Designing a minibinder for a Serratia fimbrial protein

An aspartate on a loop is the only acidic residue in the binding site of this target, a fimbrial protein from Serratia quinivorans.

Target sequence: MSSKKIAAGVIQLDGVWGAEYPINMPSFNITTVACSISSANISVPMGDVLVTKFTGVGAMPVTKNFNVGLNCDANAKVNVSLSGTANSDIANTDILALSNAGTAGVADGLGVQVLYNGAPLKRDANLLLKTAAGGVETFPFAARYYQTKSVVKPGKANATATLNLTYQ

Starting binder, 86 residues: QQSSSNGNSSSITISFSNPSGEASEFASLLDLIFKAKGLSKKEKKQKVKELDAAYSDKSKEEFAKIAAKDPDFRKVYEKYLEVLRQ

The binder lays a strand, Ser9 to Ser17, between target strands, while its first helix touches the target's Asp48, Val51, Thr52 and Pro154. All structures and outcomes here are computational predictions, and none has been measured experimentally. Each round mutates the reference, the best binder so far.

Round 1. What do I14L and S17I do to the binder's strand?

Result: The score is about level. Leu14, like isoleucine, nestles against the target's Ile42, Phe66 and Leu163, and Ile17 keeps the backbone hydrogen bonds to target Val44 and Met46. The start remains the reference.

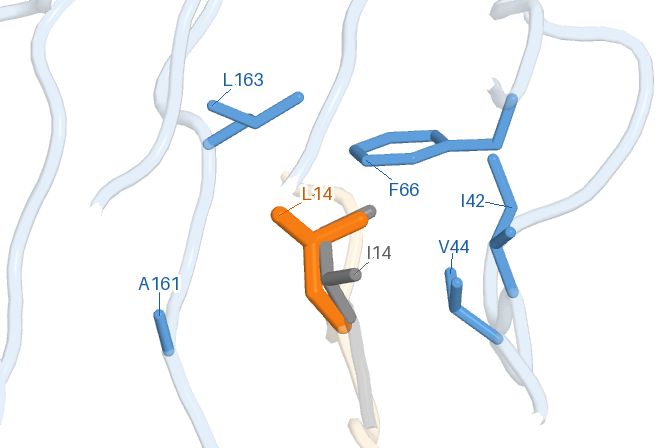
I14L beside target Ile42, Phe66 and Leu163, with the old side chain gray, the new one orange and target residues blue. Only one of the repeated predictions is pictured each time, with dashes for its possible hydrogen bonds; the text follows the consensus of the predictions, so the two can differ.

Round 2. How does the binder fare with Q2P and S3G in its tail and S15N in its strand?

Result: Predicted binding hardly changes, and none is kept. Pro2 only grazes the target's Ser36, and position 3 still has no lasting contact. Asn15 adds a hydrogen bond to target Thr160, with no evident benefit.

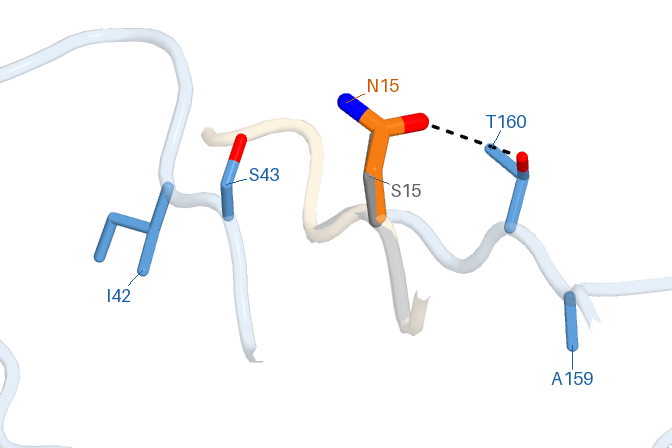
S15N near target Ser43 and Thr160.

Round 3. What does S17I do alone?

Result: The modelled interaction stays much the same, as does the reference. Both residues bond to the target's Val44 and Met46 through the backbone, which probably explains the tolerance.

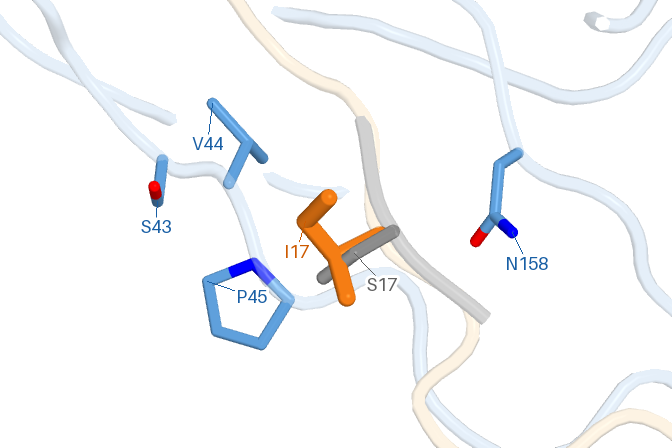
S17I near target Val44 and Pro45.

Round 4. What follows from S9G and S15Q, both in the strand?

Result: The variant roughly ties by the score and is set aside. Gly9 gives up serine's packing against target Thr166, while Gln15 reaches target Thr160 to pack and hydrogen-bond. These changes may offset each other, or both may be minor.

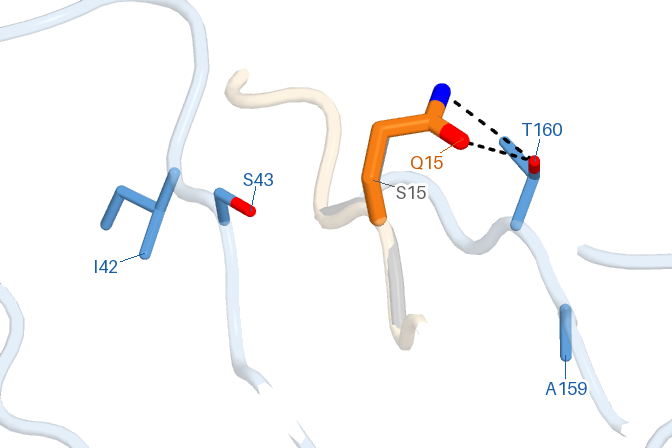
S15Q near target Ser43 and Thr160.

Round 5. What is the effect of S5Q in the tail?

Result: No real change in binding is predicted, so the reference stands. Neither serine nor glutamine engages the target consistently here.

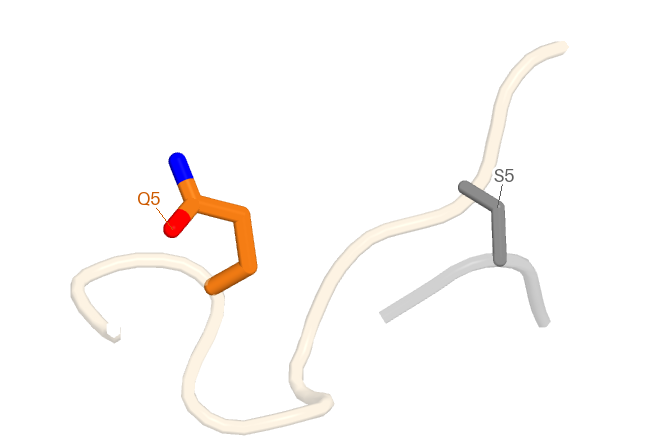
S5Q in an overlay, with no target residue near enough to draw.

Round 6. What happens with N8L just before the strand, F16K within it and A23V in the first helix?

Result: The trio is predicted to impair binding severely and is dropped. The variant cannot be placed reliably on the target. Previously, Asn8 bonded to the backbone of target Tyr167, Ala23 brushed target Asp48, and Phe16 filled a pocket including target Val44, Met46, Phe66, Val112 and Val114. Burying lysine's charge there is the likeliest cause, though it is not isolated.

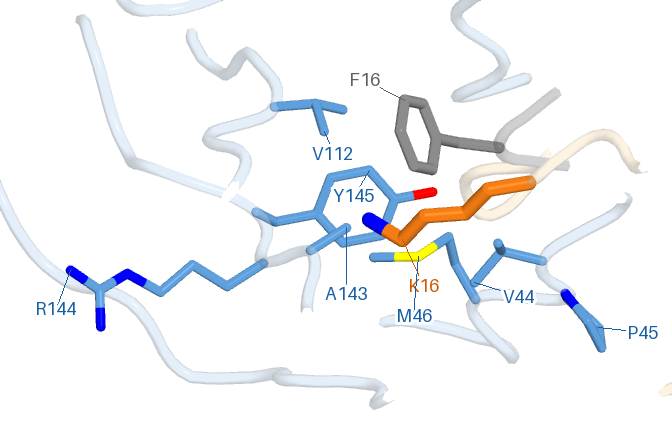
F16K overlaid near target Val44, Met46 and Val112.

Round 7. How does N8Q fare?

Result: It is about equal by the score and is not kept. Gln8 loses the backbone bond to target Tyr167, suggesting that bond is dispensable. Elsewhere, the binder's Asp70 and Phe73 gain contact with target Asp48, and its Ser28 loses target Pro154.

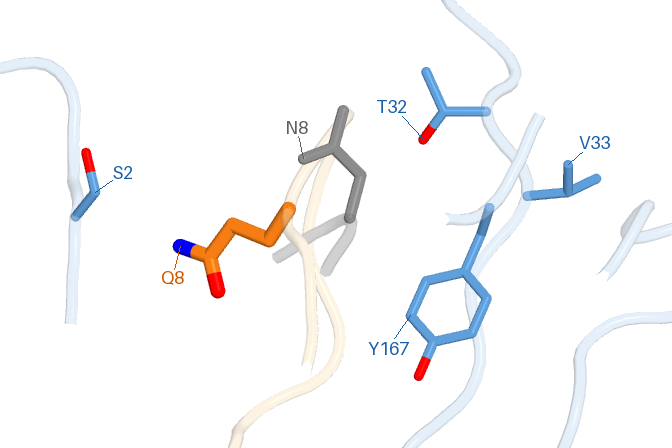
N8Q near target Val33 and Tyr167.

Round 8. What does I14K do in the strand?

Result: The modelled interaction gets far weaker, and the mutation is rejected. No dependable bound arrangement emerges. Isoleucine sat among the target's Ile42, Phe66 and Leu163, where lysine's charge would presumably lose its water without finding a partner.

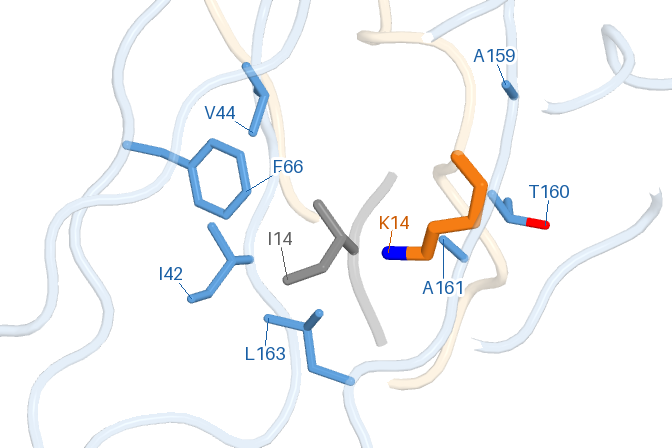
I14K overlaid near target Ile42, Phe66 and Leu163.

Round 9. What comes of D70F, in a binder loop?

Result: This variant is far superior by the score and becomes the reference. Asp70 lay close to the target's Asp48, whereas Phe70 makes no lasting target contact, so the gain plausibly comes from removing repulsion between negative charges. The binder's Asn18 also shifts its hydrogen bonding from target Gly47 to Gly155 and Ala157.

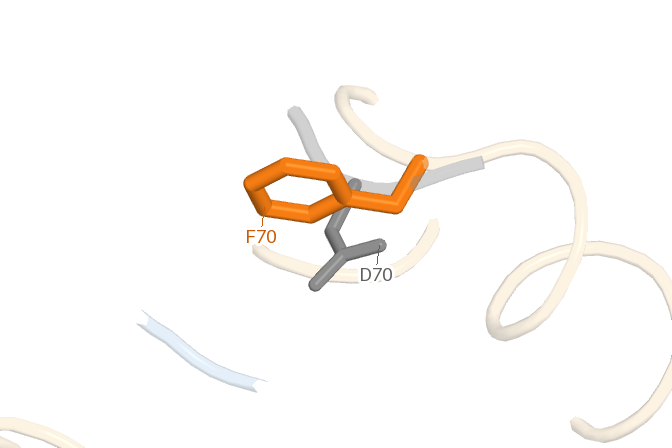
D70F in an overlay, with no target residue near enough to draw.

Round 10. What do I14L, S15T and N18G do together?

Result: They are predicted to improve binding, and all three carry forward. Leu14 and Thr15 preserve the earlier contacts. Gly18, just past the strand, trades asparagine's side-chain contacts for a backbone bond to target Ala157, perhaps helped by glycine's flexibility. The binder's Asp31 and Val76 now touch target Leu50, and Phe70 meets target Asp48. No single mutation can be credited.

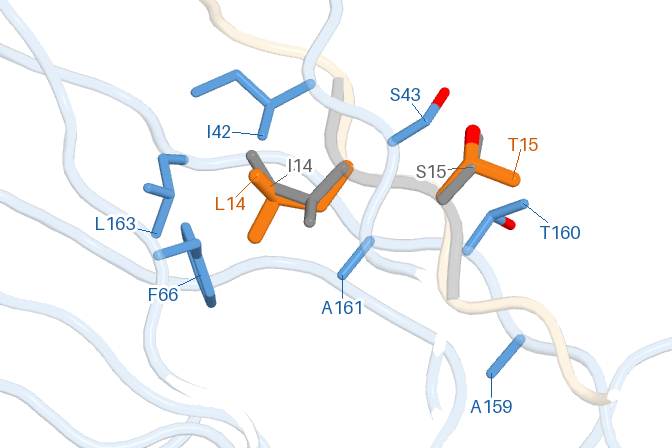
I14L and S15T near target Ile42, Phe66 and Thr160.

Round 11. How does the reference respond to L14I, F70D and, in the first helix, E25M?

Result: The variant is far inferior by the score and is discarded. Ile14 loses contact with target Ile42, Met25 settles against target Pro154, and Asp70 only skims target Asp48, where phenylalanine packed. Given round 9, the restored negative charge is the main suspect.

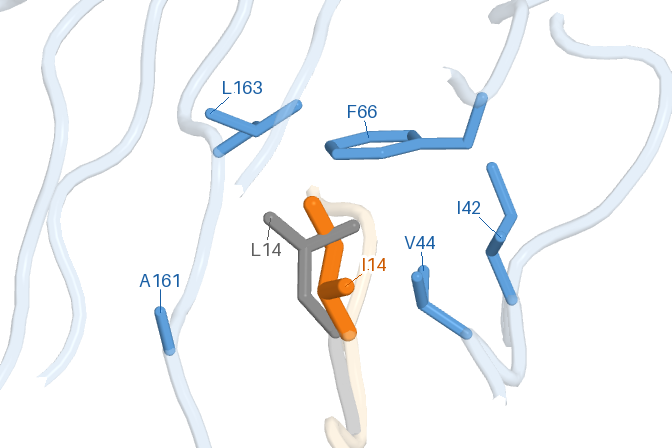
L14I near target Ile42, Phe66 and Leu163.

Round 12. What about S11M and S17N in the strand, with F73K in the fourth helix?

Result: The modelled interaction gets weaker, so the reference holds. Met11 gains packing on target Thr162, and Asn17 a hydrogen bond to target Ser43. Lys73 bonds to the backbone of target Asp48 but loses phenylalanine's contact with target Val49, while Phe70 leaves that aspartate. Lost nonpolar packing may outweigh the additions, though the mutations are not separated.

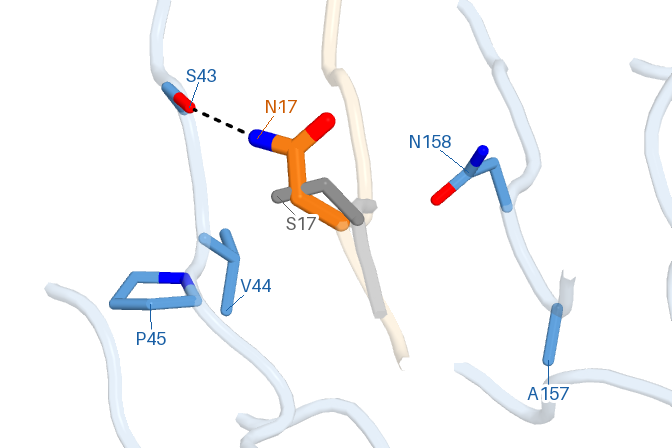
S17N near target Ser43 and Val44.

Round 13. What happens when Q2T accompanies S17I?

Result: The pair is superior by the score, giving a new reference. Position 2 still has no lasting target contact, and Ile17 keeps the same backbone bonds. The binder's Leu14 gains target Ala161, while Asp31 and Phe70 lose packing. The contacts do not explain the gain, and S17I alone was neutral in round 3.

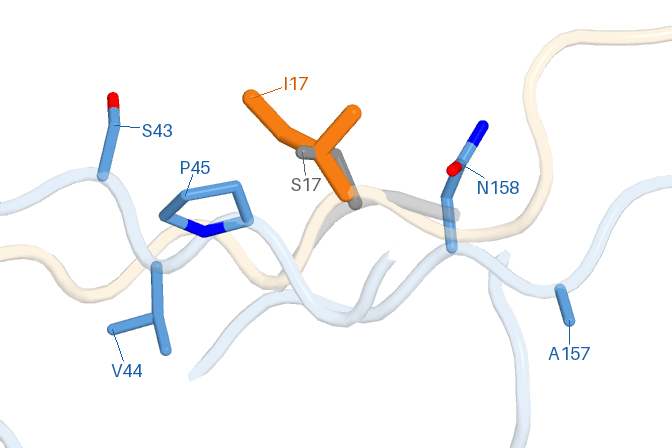
S17I near target Val44, Pro45 and Asn158.

Round 14. What do S3A and F70D do?

Result: Predicted binding is sharply impaired, and neither is kept. Ala3 loses only a glancing touch on target Ala40. Asp70 packs against target Asp48 and bonds to its backbone, but the binder's Ser24 loses its hydrogen bond to that residue, and Leu14 and Leu29 lose some packing. Neighbouring negative charges again seem the likely cost.

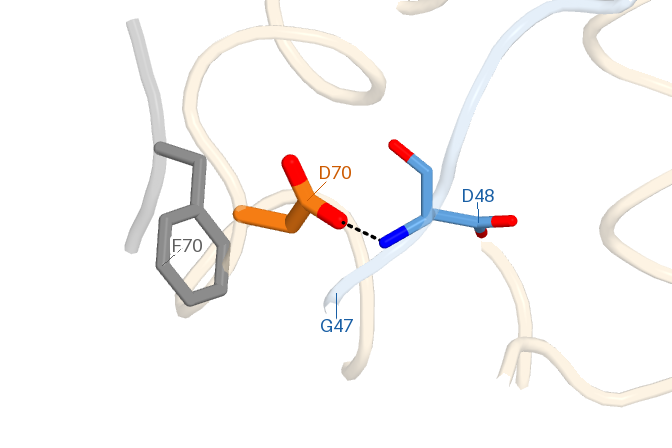
F70D near target Gly47 and Asp48.

Round 15. How does S5Q fare with E62R, in the third helix?

Result: The modelled interaction gets much weaker, and the pair is dropped. Gln5 loses serine's faint contacts with target Cys35, Ser36 and Ile37, and position 62 has no lasting target contact either way. Other contacts shift, including loss of binder Ser24's bond to target Asp48. S5Q was neutral earlier, so E62R may act indirectly, but the cause is unclear.

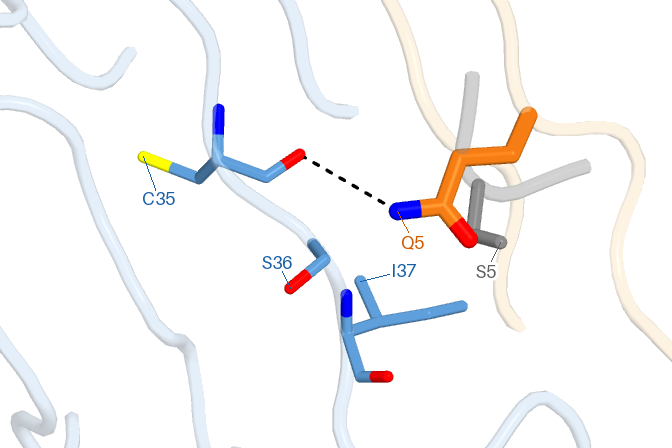
S5Q near target Cys35, Ser36 and Ile37.

The best design overall comes from round 13. It carries Q2T, I14L, S15T, S17I, N18G and D70F, and is far superior to the start by the score.

Final binder: QTSSSNGNSSSITLTFIGPSGEASEFASLLDLIFKAKGLSKKEKKQKVKELDAAYSDKSKEEFAKIAAKFPDFRKVYEKYLEVLRQ

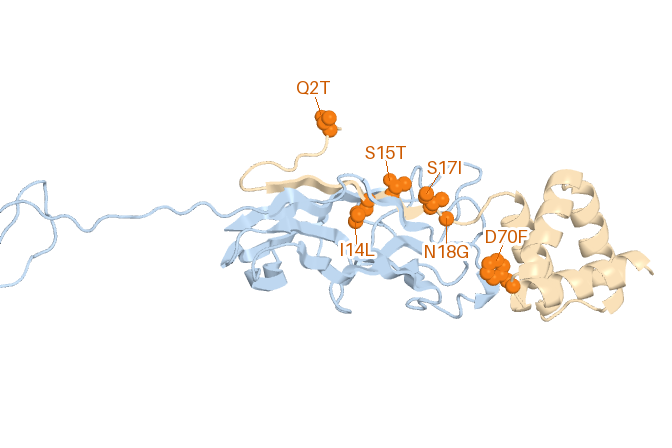
The final complex, with the target pale blue, the binder pale orange and side chains that differ from the start as orange spheres.

The predictions favor a binder strand that pairs with the target's backbone on both sides and points nonpolar side chains inward: Ile12 toward target Ile37 and Leu165, leucine or isoleucine at 14 toward target Ile42 and Leu163, and Phe16 toward target Val44, Met46 and Val112. Binder positions 15 and 17 work mainly through the backbone and accept varied side chains. Beyond the strand, the favored design has Gly18, hydrogen bonds from Ser20 and Ser24 to target Asp48, helix packing on target Val51, Thr52 and Pro154, and a salt bridge from Asp72 to target Lys53. It keeps Phe73 against target Val49 and Leu50, and an uncharged residue at 70, where phenylalanine is the only one tried. The models argue against aspartate at 70, lysine at 14 and probably at 16, and counting on extra hydrogen bonds alone to improve a design.